Scientist: The target is a SirA family protein from Micrococcales: MGADCPVEFDTTGARCVTMLVKIRARLAELPVGGRLVVVSDDPTSVYDLPAWCHMTHHAYVGVSHEGNIMRHTLEVTPDSVRTATGRPWARPSSEDA

The starting nanobody, numbered sequentially rather than by an antibody scheme, is: EVQLVESGGGVVQPGGSLRLSCAASGFTLSIYSVFWYRQAAGIERELIASILKGGIILYVDSVKGRFTISRDNSENTMYLQMNSLRAEDTGLYYCAALRVTSRGGRPRFNEYWGQGTLVTVSS

Backbone model:
Amino acid sequence: MGADCPVEFDTTGARCVTMLVKIRARLAELPVGGRLVVVSDDPTSVYDLPAWCHMTHHAYVGVSHEGNIMRHTLEVTPDSVRTATGRPWARPSSEDA
Amino acid sequence: EVQLVESGGGVVQPGGSLRLSCAASGFTLSIYSVFWYRQAAGIERELIASILKGGIILYVDSVKGRFTISRDNSENTMYLQMNSLRAEDTGLYYCAALRVTSRGGRPRFNEYWGQGTLVTVSS
């Protein structure tokens, strides 16, 4: 009974804002540590999903490719916004160069 | 030198409009995902609008229908048009740009932030 299989969410054919809105809604239904496998045929997803995860503090676990199909694994974290010291999208520090 | 510089903040009455600008220098904005955040006094900075590299535009529910994010790649500038402003829209508004690259199968992030421009909505 240890690790459950990740929930799959098929977004093939979706290329716009509806994909990310739906992904956010599905992640909100999962407990901390829950994983969602997003299935996508949109080639920009390899950039957009990690960007969204980075900016919202969800974990981007990885991606696998099978032909033109990508399976992105995302994970819910305990506190993506509230745990960042200073800010969620931290510049490395106030005087970084 | 790489900079993002916000402008266009000010004092406006409820129901009013403002247009914020965020000019990039030292890098090409068109290859970045772009974001607007706001921070009200005493709360955490929140993402309110974005244009991802793939062209996807997202808003949080509280601004949807009132705010419009856009960019003009020929001016290397992004914008936030804010209409029907409410007192709860008061805060510091930040722009940010993020580039994602893949390296050895892991995403890598390069991000820049502006200094913020103040918007005050009061009667």

Colleague: All the structures and effects here are computed predictions, judged at the interface, rather than measurements.

Scientist: What does K53R do in the binder's CDR2?

Colleague: It ranks about level with the start, which remains the running best. Lys53 makes a backbone hydrogen bond to target Asp48, while Arg53, in a shifted pose, rests against target Tyr47 instead. The trade appears even.

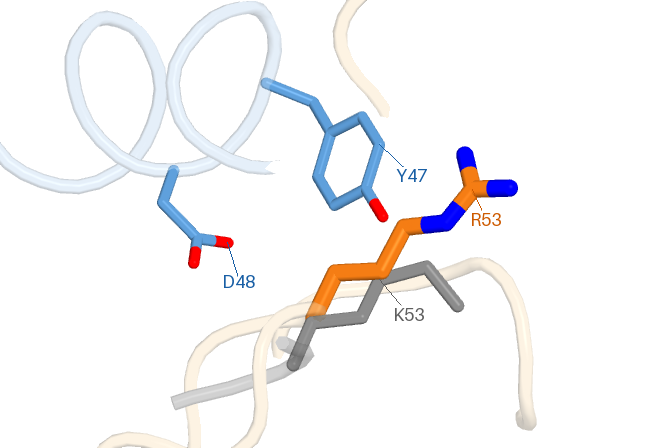
K53R beside target Tyr47 and Asp48, with the old side chain gray, the new one orange and target residues blue. In every panel, a dashed line is a polar contact in that particular model; the text goes by what most predictions agree on, which may be fewer bonds.

Scientist: What about I56L in CDR2 with L98N in CDR3?

Colleague: That design is predicted to bind more weakly. Ile56 lies against target Cys16, Val17, Leu20 and Asp48, and Leu98 against target Ala51, His54 and Met55. Polar asparagine may suit that largely nonpolar patch poorly, but there is no reliable pose, and neither swap is isolated.

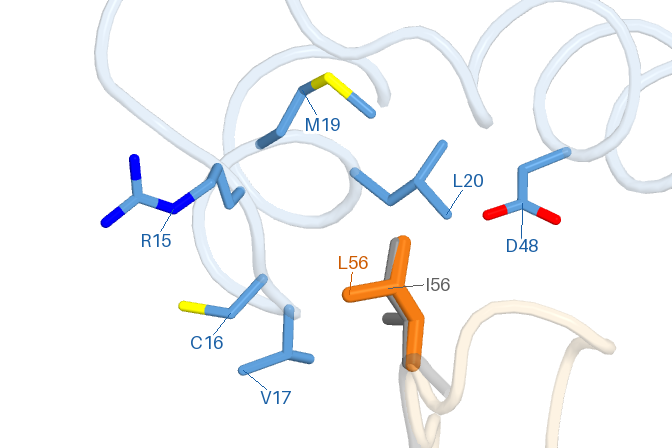
I56L laid onto the earlier pose, with target Arg15, Cys16, Val17, Met19, Leu20 and Asp48.

Scientist: And F109Y with E111L, both in CDR3?

Colleague: The calculation is indifferent to them. Tyr109 keeps phenylalanine's packing against target Pro50 and His54. Leu111 cannot make glutamate's hydrogen bond to that histidine and only grazes it. As the pose shifts, binder Val100 reaches target Pro50 and binder Leu58 leaves target Leu20, so gains and losses may cancel.

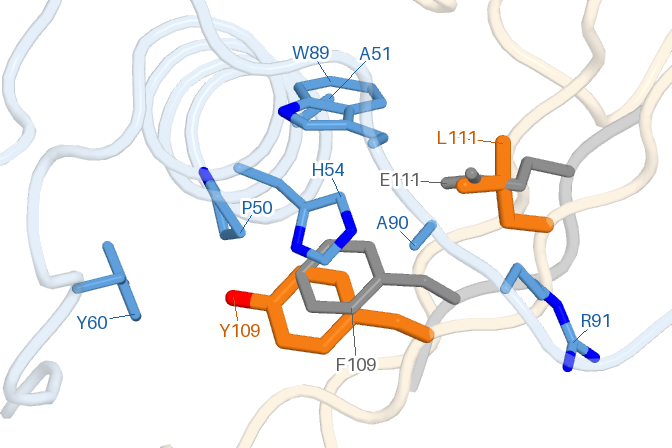
F109Y and E111L, with target residues including Pro50, His54 and Tyr60.

Scientist: How does L58V in CDR2 fare with L98W?

Colleague: It ranks lower. Valine shortens the side chain that meets target Leu20, while tryptophan puts a large ring where Leu98 meets target Ala51, His54 and Met55. Lost reach or crowding could matter, but the binder's placement is too uncertain to tell.

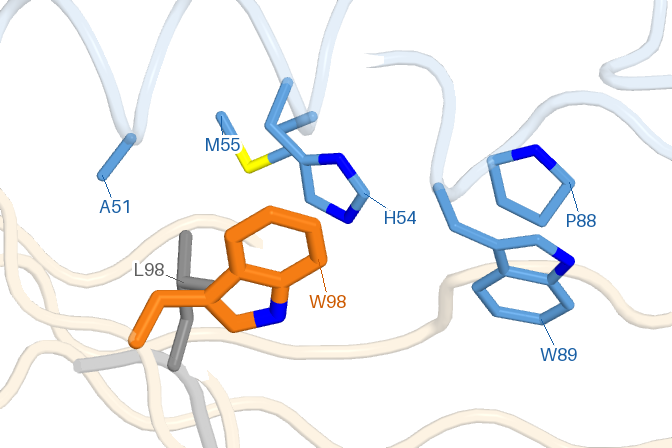
L98W, with target residues including Ala51, His54 and Met55.

Scientist: Suppose K53R comes with V100L in CDR3.

Colleague: The ranking is essentially unchanged. Arg53 again exchanges the bond to target Asp48 for contact with Tyr47. Val100 sits against target Ala51, whereas Leu100 only brushes target Val46 and Pro50, so its extra length seems to add little.

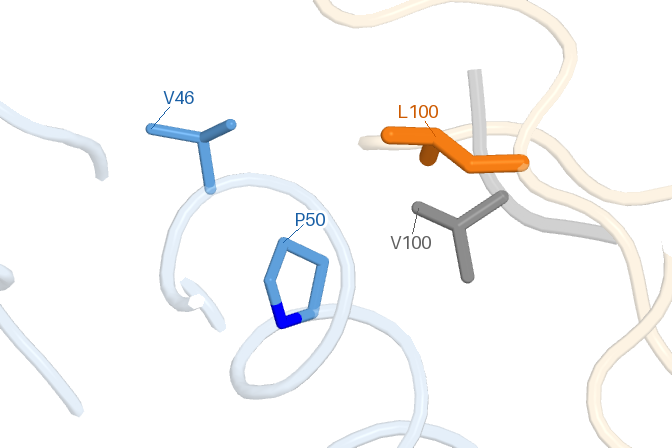
V100L near target Val46 and Pro50, with the old binder laid onto the new pose.

Scientist: What happens with F35Y in CDR1 and S102W in CDR3?

Colleague: The pair is computed to be unfavorable. Phe35 presses against target Met55, and Ser102 has no stable partner. The swaps add a hydroxyl at the first site and a bulky ring at the second, but without a dependable pose the contacts cannot explain the drop.

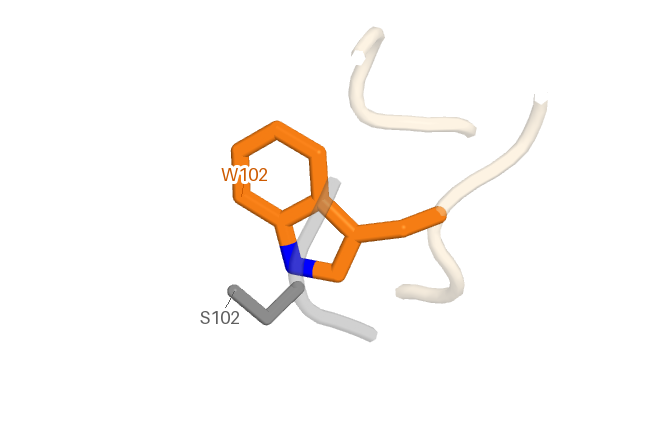
S102W laid onto the earlier pose, with no target residue close enough to draw.

Scientist: And K53R together with L98V?

Colleague: This design is predicted to bind more tightly and becomes the running best. Arg53 now has both the contact with target Tyr47 and the backbone bond to Asp48. Val98 gives up target Ala51 but keeps His54 and Met55. Since K53R alone is neutral, L98V appears to make the difference, at least alongside arginine. Perhaps the smaller side chain lets the binder settle more comfortably.

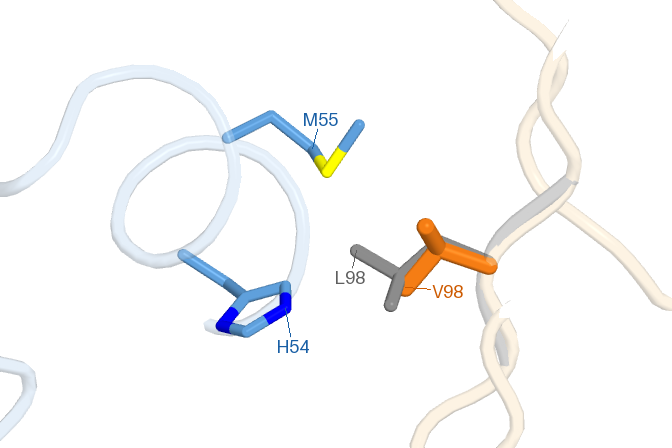
L98V near target His54 and Met55, with the old binder laid onto the new pose.

Scientist: With both carried forward, what does L52I do in CDR2?

Colleague: It ranks lower. Leu52 lies against target Asp48, and the isoleucine design cannot be placed with confidence. The two side chains are equal in size, but isoleucine branches nearer the backbone, which suggests that shape matters here.

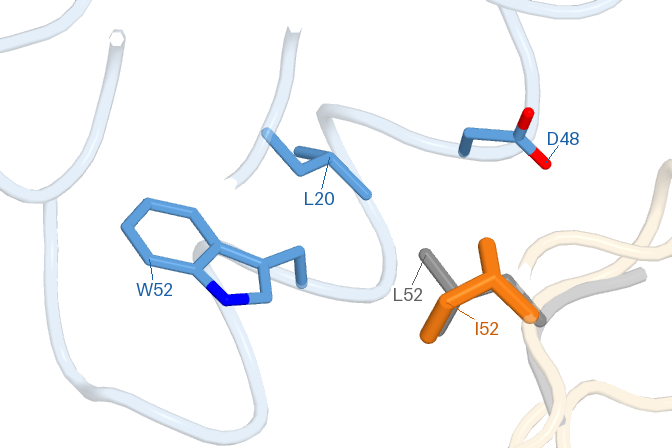
L52I beside target Leu20, Asp48 and Trp52.

Scientist: What about F35Y with V98I?

Colleague: The calculation disfavors them. Tyr35 still meets target Met55, and Ile98 meets target His54 and Met55 as valine does, so the contacts offer no explanation. Both swaps add a little bulk near the same methionine, and either could be responsible.

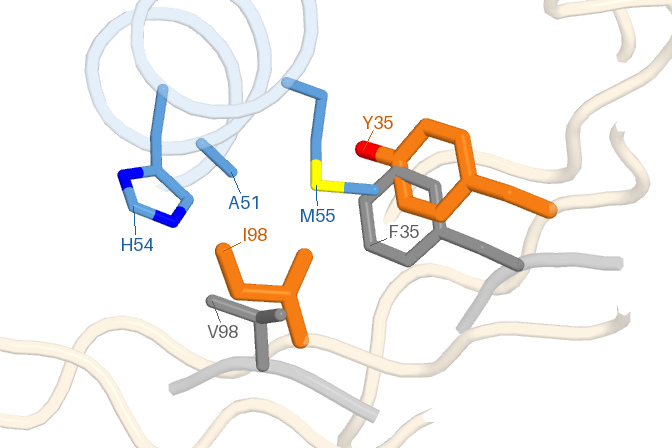
V98I and F35Y beside target Ala51, His54 and Met55.

Scientist: How does L58D compare?

Colleague: It ranks higher and joins the running best. Asp58 keeps leucine's contact with target Leu20 and adds a salt bridge to target Arg24, a charge pairing that plausibly explains the gain. The pose also moves: binder Tyr59 makes a backbone hydrogen bond to that arginine, and binder Leu52 reaches target Trp52. In exchange, binder Ile56 leaves target Val17, and binder Val98 leaves target His54.

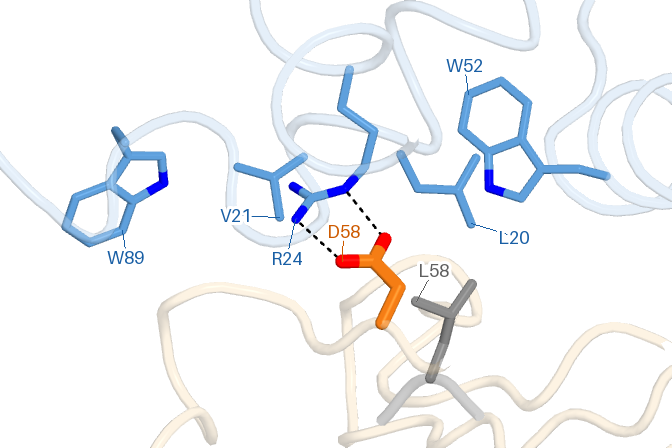
L58D, with target residues including Leu20, Arg24 and Trp52.

Scientist: What comes of S102W with R103P in CDR3?

Colleague: Tighter binding is predicted, and both enter the running best. Where serine has no lasting contact, Trp102 lies against target Val46, Tyr60 and Val63 and hydrogen-bonds to the Val46 backbone. Tryptophan suits such a site, having a broad nonpolar face and a donor NH. Pro103 gives up arginine's packing against target Val46 and Tyr47 but may stiffen the loop. The credit belongs to the pair, since neither is tested alone.

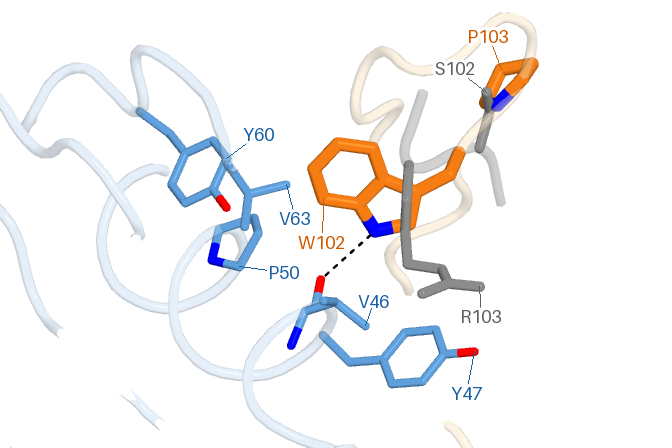
S102W and R103P beside target Val46, Tyr47, Pro50, Tyr60 and Val63.

Scientist: And F35Y by itself on that design?

Colleague: It is predicted to bind far more weakly, and no trustworthy pose emerges. The only addition is a hydroxyl on the ring that meets target Met55. That spot may lack either room for it or a hydrogen-bond partner. The swap may therefore also contribute to the drops in the earlier designs containing it.

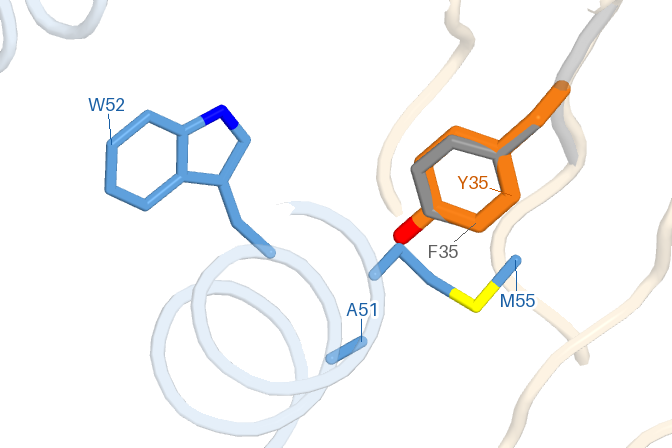
F35Y laid onto the earlier pose, with target Ala51, Trp52 and Met55.

Scientist: What if L52I is paired with D58I?

Colleague: The design ranks far lower. Ile52 retains target Leu20 and Asp48 but loses Trp52. Ile58 still touches target Leu20 but, being uncharged, loses the salt bridge to Arg24. Both losses fit the earlier single swaps at these positions, though their shares are unknown.

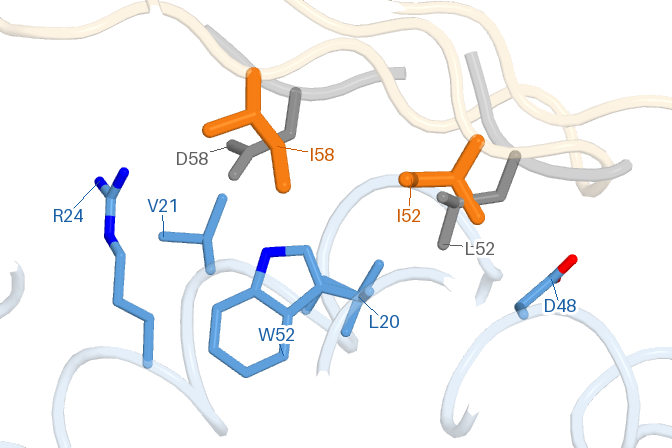
L52I and D58I beside target Leu20, Val21, Arg24, Asp48 and Trp52.

Scientist: How about F35V with A96H, at the base of CDR3?

Colleague: That is computed to be unfavorable. Val35 still contacts target Met55, and His96, like alanine, only skims it. But the pose shifts, and the binder's framework residues Tyr37 and Trp113 both lose that methionine. A new backbone hydrogen bond from binder Gly54 to target Arg15 apparently does not compensate.

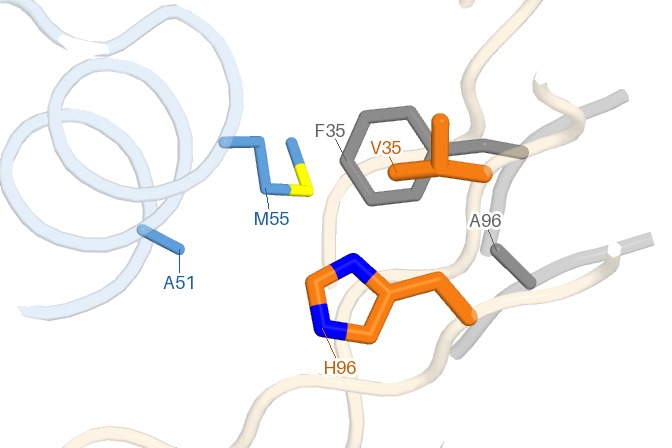
F35V and A96H beside target Ala51 and Met55.

Scientist: And F35V with V98W?

Colleague: The calculation strongly disfavors it. Phe35 and Val98 both bear on target Met55, and these swaps reverse which position is large and which is small. The resulting pose is uncertain, but the outcome suggests that bulk cannot simply be moved between them.

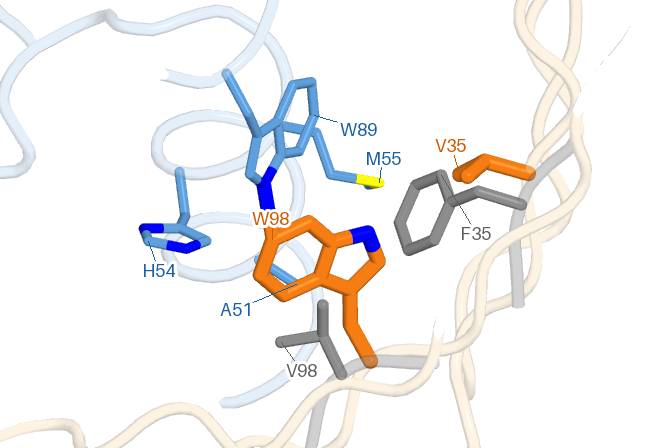
V98W and F35V beside target Ala51, His54, Met55 and Trp89.

Scientist: What does S33R in CDR1 do alongside R53K?

Colleague: Predicted binding is much weaker. Ser33 hardly reaches target Asp48 and Ala51, whereas Arg33 forms a salt bridge with Asp48 and lies against Tyr47 and Ala51. Lys53 keeps its backbone bond but moves from target Tyr47 to Thr44, and binder Gly54 loses its backbone bond to target Asp48. The long Arg33 may displace CDR2, though the swaps are not separated. A new salt bridge does not guarantee a gain.

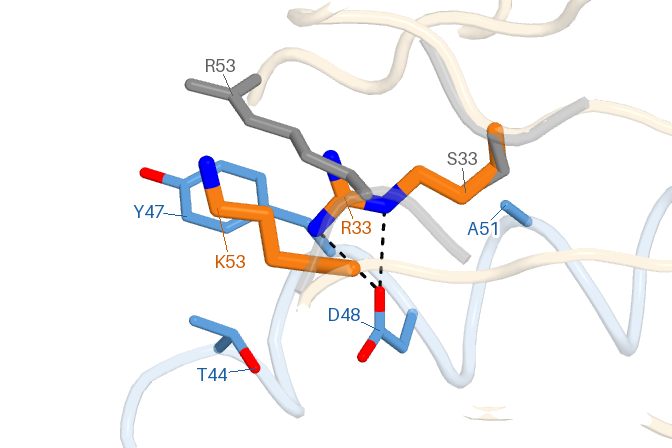
R53K and S33R beside target Thr44, Tyr47, Asp48 and Ala51.

Scientist: And S33T with V98F?

Colleague: It ranks far below the running best. Threonine adds a methyl near target Asp48 and Ala51, and phenylalanine puts a ring where valine meets target Met55. Crowding is plausible, but there is no reliable pose to confirm it.

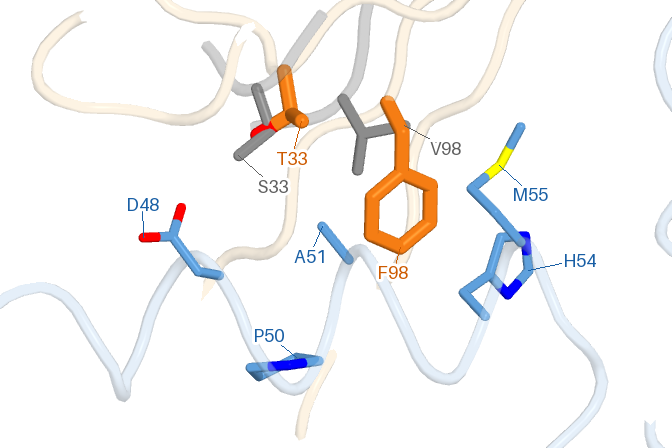
V98F and S33T beside target Asp48, Pro50, Ala51, His54 and Met55.

Scientist: Which design is best overall?

Colleague: The one carrying K53R, L58D, L98V, S102W and R103P. It ranks far above the start, and its interface is predicted with moderate confidence. Its sequence is: EVQLVESGGGVVQPGGSLRLSCAASGFTLSIYSVFWYRQAAGIERELIASILRGGIIDYVDSVKGRFTISRDNSENTMYLQMNSLRAEDTGLYYCAAVRVTWPGGRPRFNEYWGQGTLVTVSS

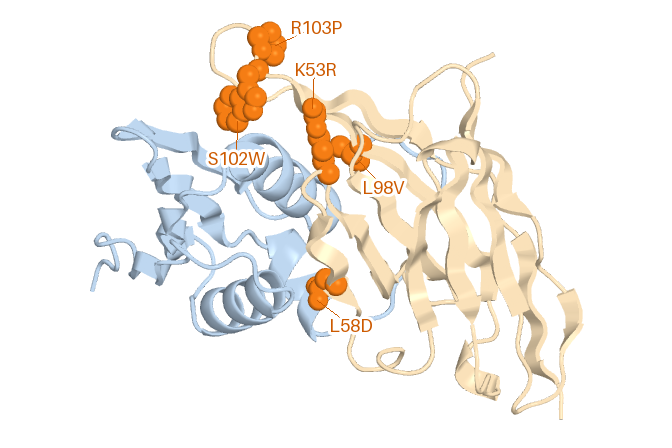
The whole final complex, with the target pale blue, the binder pale orange and side chains that differ from the start as orange spheres.

Scientist: So what does this target want from a binder?

Colleague: The predictions favor a nonpolar surround for target Met55, made by binder Phe35, Tyr37, Trp113 and a compact Val98. In CDR2, they favor Leu52 against target Leu20, Asp48 and Trp52, backbone hydrogen bonds from positions 53 and 54 to target Asp48, and an acidic Asp58 facing target Arg24. In CDR3, they favor Trp102 paired with Pro103, placing a large aromatic ring on target Val46, Tyr60 and Val63. Binder Ile56, Val100, Pro107, Phe109 and Glu111 fill out the interface, with some latitude at 100, 109 and 111.

The clearest things to avoid are tyrosine at binder position 35 and isoleucine at 52, each disfavored alone. Designs that shrink 35, enlarge 33, make 98 bulky or polar, or remove the charge at 58 also rank lower, though that evidence comes from paired swaps.